An arginine projects from a helix of the target, a DUF3310 domain-containing protein, at a site it shares with aromatic, aliphatic and acidic side chains. The binder is an antibody Fv. All structures and binding effects described here are computed predictions, not laboratory measurements.

Target sequence: MNHPVYKPKHYAKGPIECIDAVDVAISDLSGTEAHYTASAIQYLWRWKAKGGAEDLRKARWYIDRLIEKVDRR

Starting design: VH: EVQLQESGPSLVKPSQTLSLTCSVTGDSVTFYYWSWIRKFPGNKLEYMGYIWGDGYTNYHPSLKSRISITRDTSKNQYYLQLNSVTTEDTATYYCASAILRVWGAGTTVTVSS VL: DIVLTQSPATLSVTPGDSVSLSCRASQSVGSTLHWYQQKSHESPRLLIKYISTRESGIPSRFSGSGSGTDFTLSINSVETEDFGMYFCQQRHNGQATFGGGTKLEIK

Predicted starting complex, target first:
Amino acid sequence: MNHPVYKPKHYAKGPIECIDAVDVAISDLSGTEAHYTASAIQYLWRWKAKGGAEDLRKARWYIDRLIEKVDRR
Amino acid sequence: EVQLQESGPSLVKPSQTLSLTCSVTGDSVTFYYWSWIRKFPGNKLEYMGYIWGDGYTNYHPSLKSRISITRDTSKNQYYLQLNSVTTEDTATYYCASAILRVWGAGTTVTVSS
Amino acid sequence: DIVLTQSPATLSVTPGDSVSLSCRASQSVGSTLHWYQQKSHESPRLLIKYISTRESGIPSRFSGSGSGTDFTLSINSVETEDFGMYFCQQRHNGQATFGGGTKLEIK
């Protein structure tokens, strides 16, 4: 359905790129919280064009790491 | 806290390759992305490019044919390589963390015969 | 390519003065406009992110404003430690660019 010509390798669709979204999301985070947040966003940004379901599993893994970190505090 | 430190030669001859190292402490080089910036004589700043923690790179278009940014996760370092330098590449080179929040102290590189 | 033009190039003031530094973009940059300070023999220091949000640890005498193509860094009651270079910076399509800088110096 989503042919490469239709949505070729653009991770930054519309007015922003993935790096812009990550920058905003982690602007007040540090360390592993920033890393897990940035990673989850990166995999959610690219999954359809690159890794498919495997990228979604990676995003979920990083979200789970964040939840565990927050829950233990 | 995150700290960055540049190292490498202070003098490079024209047509040679400039190679610099950024040593990172406090965060893993595999986190988010890491940048190289340079400041020319006269205080003009130029963003050179970045490397994402997974190895993906993005470079300033004017440098794309000459620049390479790489990393070594086991040493927690990332690197700048700039090929075929000229005197116009004389600058202070900085490495910096995501959002350009934390900068290294800078290293001055002179390109001269 | 987005060009950031800062003015004035040099601003001479007495401690206690309030000043405004201008950054003008060649096209709209949305909210990805940031301000850095660089003192002699130091690396740049992030002051203001996203037009008006102060970075943690930055004194309240620094503030940012603007929209579209016109942006301002304001310093209320300049202190002696504030002298140095000030740069605006934006990111568009993954590429960051900096303004040419304003030197804030003692009169």

Numbering is sequential along each chain. Binder residues are marked VH or VL, and unmarked residues belong to the target. Each trial is compared with the reference, the best design so far, which is initially the starting design.

Trial 1 changes VH T to N at position 30, VH R to Q at position 101 and VL K to R at position 49. Predicted affinity is lower. In the reference, VH R101 and VL K49 hydrogen-bond to the S27 backbone, and the lysine also pairs with D28. The mutant has no reliable pose, so the fate of these bonds is unknown.

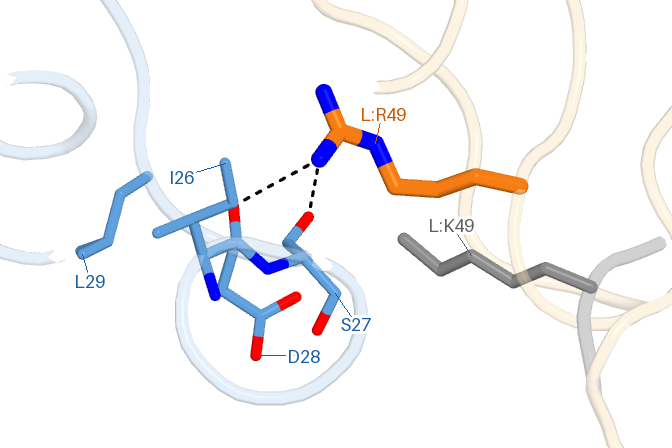
VL K to R at position 49 near S27 and D28, with the old side chain gray, the new one orange and target residues blue. These views use one predicted model apiece and draw its polar contacts as dashes; a bond that most other predictions lack is treated as absent in the text.

Trial 2, VH Y to F at position 32 and Y to H at position 33, is expected to be a weaker binder. VH Y32 lies against I26, A34 and H35, while VH Y33 covers I19 and hydrogen-bonds to D23. The new complex is uncertain, but histidine may be too short to do both jobs.

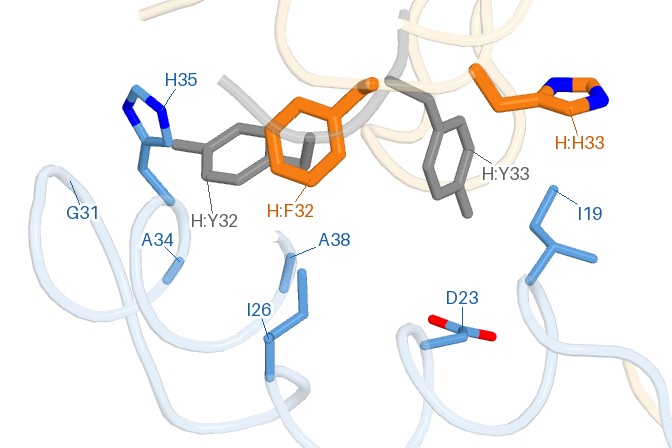
VH Y to F at position 32 and Y to H at position 33, with I19, D23, I26 and H35.

Trial 3 combines VH D to L at position 54 with VL N to E at position 93 and G to Y at position 94, for a large predicted loss. No dependable pose emerges. Leucine cannot reproduce the salt bridge from VH D54 to R46 or its hydrogen bond to Q42. The VL mutations also add negative charge and bulk near the acidic E17.

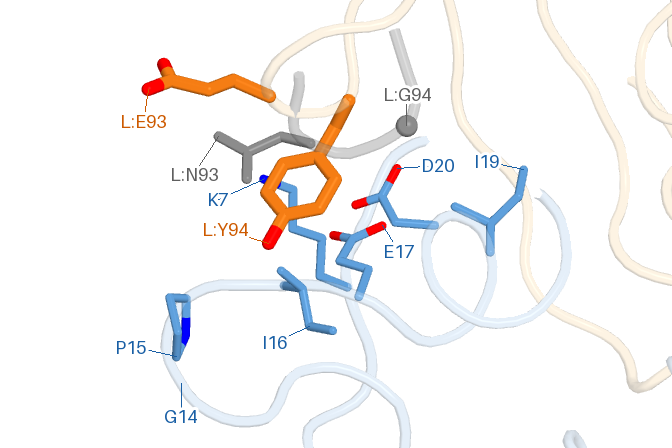
VL N to E at position 93 and G to Y at position 94, near E17 and I19.

Trial 4 takes VH D to L at position 54, VH R to N at position 101 and VL R to Y at position 91. It comes out far behind in the prediction. The binder's placement is unclear, but neutral side chains replace the partners of both R46 and D23, the latter being VL R91. Losing two salt bridges is a plausible cause.

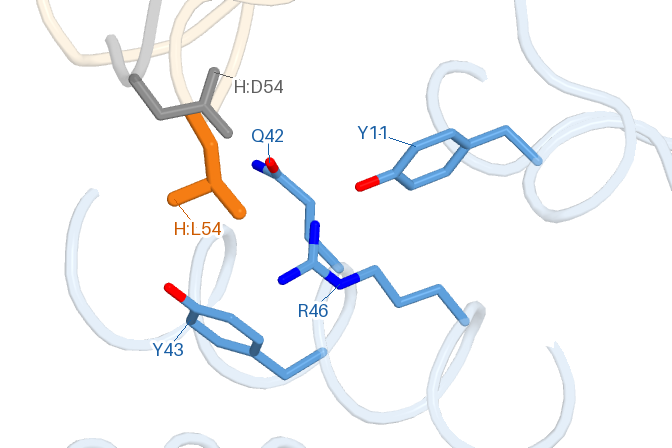
VH D to L at position 54, beside Q42, Y43 and R46.

Trial 5 changes VH Y to D at position 56 and VL Q to Y at position 95. Predicted affinity is higher, and this design becomes the reference. VH Y56 makes no lasting contact, whereas the aspartate forms salt bridges with R46 and K50 and hydrogen-bonds to Y11. The pose shifts, bringing VH W52 onto C18 and letting VH D54 bond to Y43. VL position 95 has no consistent contact before or after, so a second carboxylate at this basic patch is the likelier explanation.

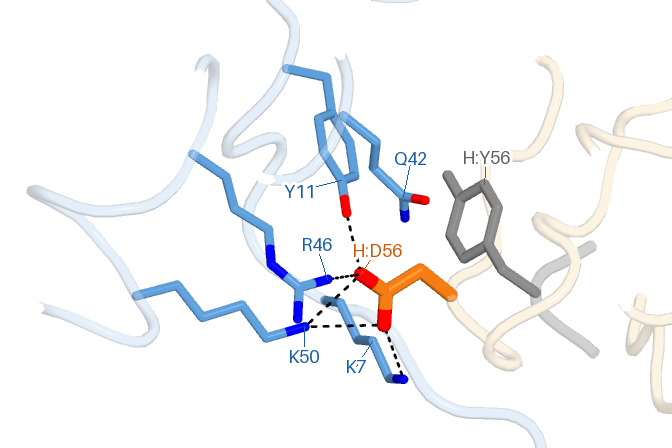
VH Y to D at position 56, with Y11, R46 and K50.

Trial 6 makes three VH mutations: T to I at position 30, Y to F at position 32 and I to A at position 99. It comes out ahead in the prediction, and all three are carried forward. VH F32 keeps the tyrosine's contacts and adds A38, suggesting that a plain ring suits this largely nonpolar surface. VH D27 gains a hydrogen bond to H35, and VH F31 trades G31 for Y36. VH I30 has no persistent contact, VH A99 gives up the packing on I26 and S27, and VH R101 releases S27. No single mutation can be credited.

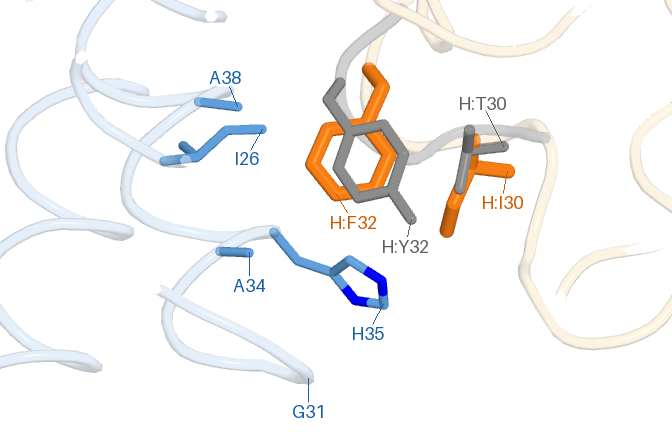
VH Y to F at position 32 and T to I at position 30, near I26, A34, H35 and A38.

Trial 7 reverts VH D to Y at position 56 and VL Y to Q at position 95. The predicted loss is large, and the pose becomes unreliable. VH D56 engages H10, Y11, R46 and K50 in the reference, while VL Y95 only grazes Y6 and E17. This again points to the aspartate, although the two positions change together.

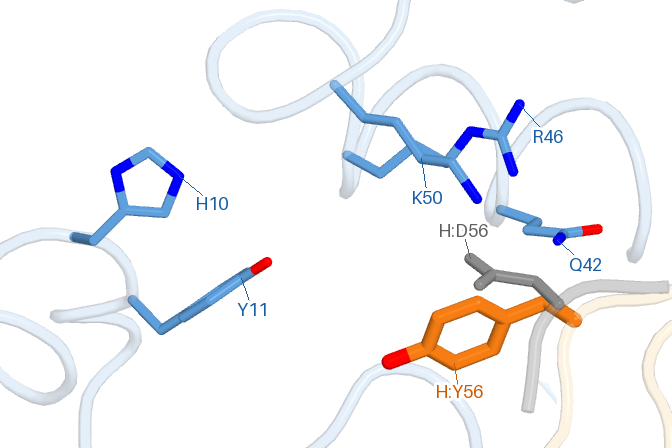
VH D to Y at position 56, with H10, Y11, R46 and K50.

With VH D to Q at position 54, VL G to Y at position 94 and VL Y to L at position 95, trial 8 is expected to be a much weaker binder. Its geometry is unresolved. Glutamine can hydrogen-bond but has no charge to offer R46, and tyrosine may disturb the turn where the backbone of VL G94 bonds to E17.

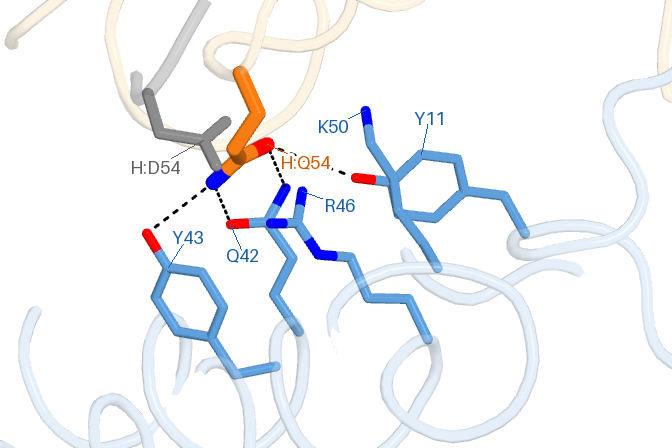
VH D to Q at position 54, facing Q42, Y43 and R46.

Trial 9 introduces VH F to R at position 31, VH A to Y at position 99 and VL Y to K at position 50. Predicted affinity is far lower. VH R31 keeps H35 but loses Y36, VH Y99 rests on D23 and S27, and VL K50 leaves V24 for S27 and a salt bridge with D28. As the pose shifts, VH D27 loses H35 and VH D54 loses Y43. The new contacts around S27 apparently cannot make up for those surrendered.

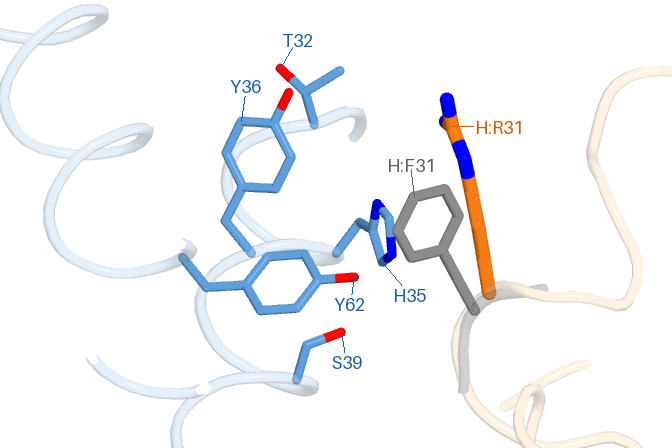
VH F to R at position 31, near H35 and Y36.

Trial 10 changes VH F to V at position 31, VH Y to Q at position 33 and VL T to V at position 32, giving a predicted loss. VH V31 does not reach Y36, VH Q33 keeps I19 but drops D23, and VH F32 slips off H35 and A38. VL V32 presses a nonpolar group against the charged D20. The two aromatic rings seem to cover the helices better than their smaller replacements.

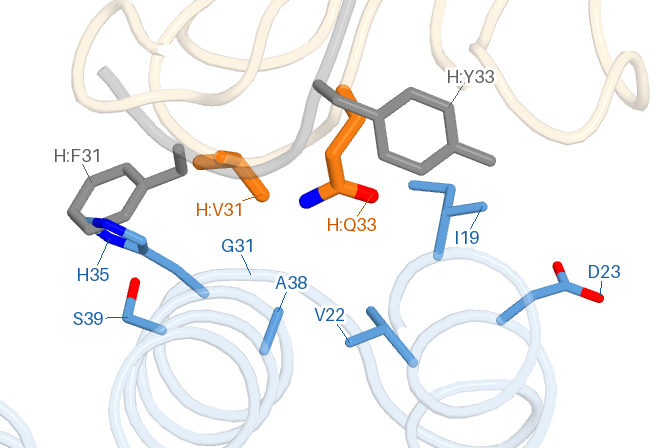
VH F to V at position 31 and Y to Q at position 33, with I19, D23 and H35.

In trial 11, VH changes from F to W at position 32, D to I at position 54 and A to S at position 98. The design falls far behind in the prediction and lacks a trustworthy pose. Tryptophan may be too bulky for the space between I26 and A38, and isoleucine cannot bond to the side chains of Q42, Y43 or R46.

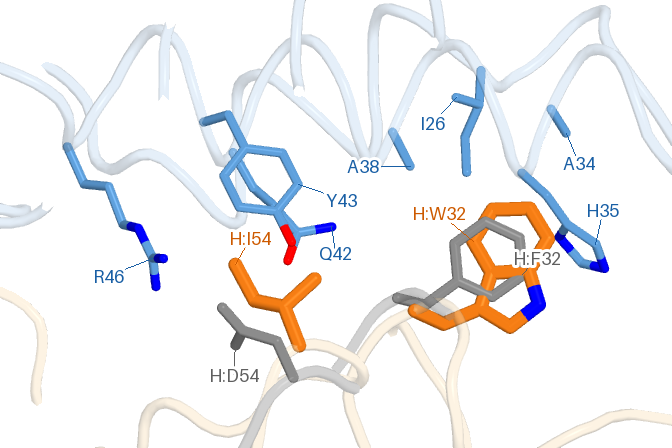
VH F to W at position 32 and D to I at position 54, with I26, A38, Q42 and R46.

Trial 12 mutates VH F to H at position 32, W to F at position 52 and A to G at position 99. A much weaker binder is expected. VH W52 spans Y11, C18, I19, V22 and Q42, probably more than phenylalanine can cover, and histidine brings polarity to I26 and A34. Without a settled pose, both explanations are tentative.

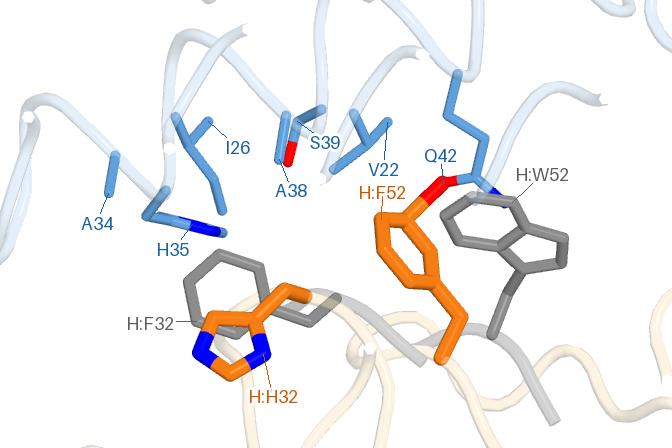
VH W to F at position 52 and F to H at position 32, near V22, I26, A34 and Q42.

Trial 13 pairs VH Y to E at position 33 with VL R to K at position 91, and predicted affinity drops sharply. The glutamate loses the tyrosine's hold on I19 and D23 and, in a shifted pose, sits near E17, where repulsion is likely. VL K91 pairs with E17, whereas the arginine pairs with D20 and lies against I19. Keeping the positive charge does not preserve the arrangement.

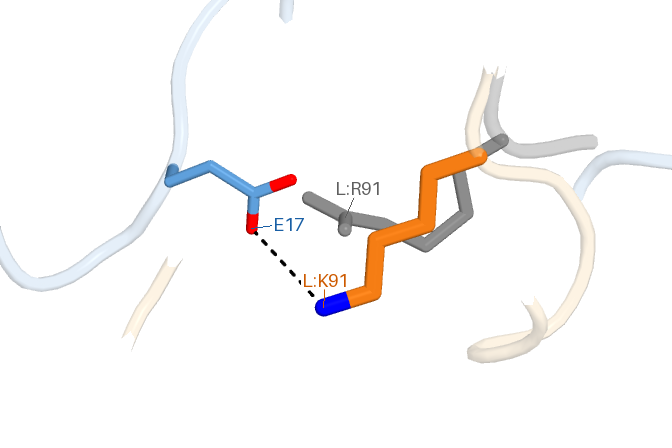
VL R to K at position 91 near E17, with the old binder laid onto the new pose.

Trial 14 changes VH T to V at position 57, N to L at position 58 and Y to L at position 59. The result is a predicted gain, making this the reference. VH N58 only brushes Y6 and P8, but leucine packs against P8, a natural match for the nonpolar proline ring. VH V57 and VH L59 make no sustained contact, so the contacts do not explain any part they play.

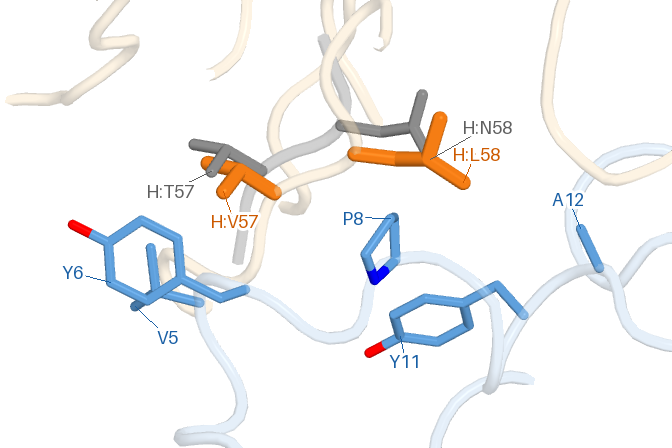
VH N to L at position 58 and T to V at position 57, near Y6 and P8.

Trial 15, VH L to Y at position 58 and VL N to R at position 93, comes out behind in the prediction. The tyrosine keeps P8 and adds K7, VL R93 forms a backbone hydrogen bond with K7, and VL H92 reaches P15. These added contacts do not account for the outcome.

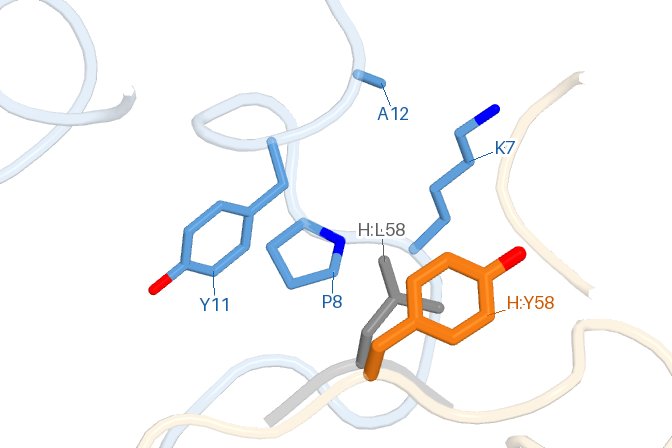
VH L to Y at position 58, beside K7 and P8.

Trial 16 combines VH F to I at position 31, VH F to H at position 32 and VL G to Y at position 94. Predicted affinity is much lower, and the binder cannot be placed with confidence. Both phenyl rings that meet H35 are replaced, as is the glycine by E17, so poorer packing or a crowded loop could be responsible.

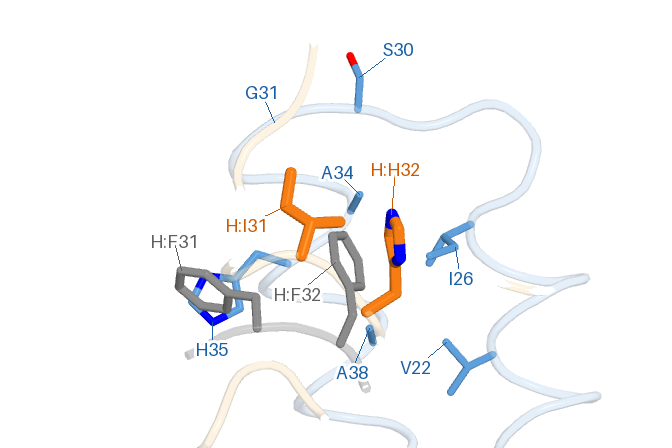
VH F to I at position 31 and F to H at position 32, with I26, A34, H35 and A38.

Trial 17 changes VH F to Y at position 32, D to P at position 54 and D to E at position 56, for a large predicted loss. VH E56 retains Y11 and both salt bridges, but VH P54 loses Y43 and R46 and merely skims Q42. The pose shifts, VH Y32 misses H35 and A38, and VH Y33 no longer bonds to D23. One carboxylate at the basic patch does not appear sufficient in this combination.

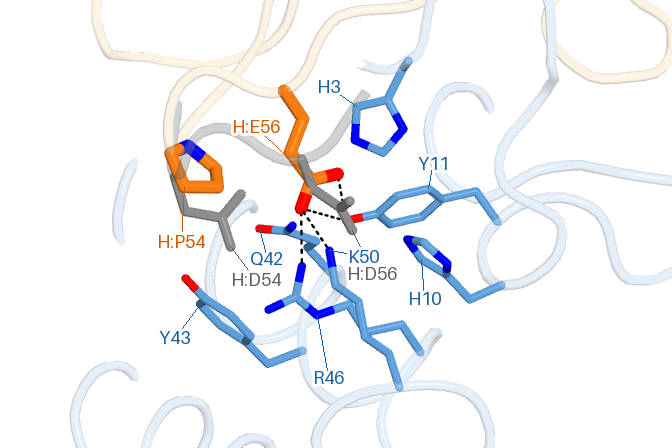
VH D to E at position 56 and D to P at position 54, with Y11, Q42, R46 and K50.

The best design is that of trial 14, which carries the mutations of trials 5, 6 and 14. It is expected to be a much stronger binder than the starting design, and its modelled interface is confident.

Final design: VH: EVQLQESGPSLVKPSQTLSLTCSVTGDSVIFFYWSWIRKFPGNKLEYMGYIWGDGDVLLHPSLKSRISITRDTSKNQYYLQLNSVTTEDTATYYCASAALRVWGAGTTVTVSS VL: DIVLTQSPATLSVTPGDSVSLSCRASQSVGSTLHWYQQKSHESPRLLIKYISTRESGIPSRFSGSGSGTDFTLSINSVETEDFGMYFCQQRHNGYATFGGGTKLEIK

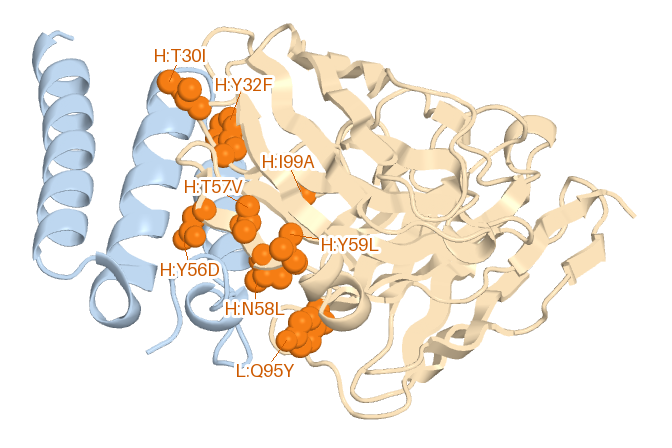
The whole final complex, with the target pale blue, the binder pale orange and side chains that differ from the start as orange spheres.

Because the mutations come in groups, each position's role is inferred. The predictions favor two carboxylates at the basic patch: VH D54 for Q42, Y43 and R46, and VH D56 for Y11, R46 and K50. They also favor aromatic cover on the helices, with VH F31 on H35 and Y36, VH F32 on I26, A34, H35 and A38, VH Y33 on I19 and D23, and VH W52 across C18, I19 and V22. Around the edges, they favor VH L58 on P8, VL R91 and VL Y50 at D20, and the small VL G94 beside E17.

The predictions disfavor designs that neutralize VH position 54 or 56, shrink or charge the aromatic residues, put an acid near E17, or place tyrosine at VL position 94. Extra contacts at the rim, around S27 or K7, are not enough by themselves to raise predicted affinity.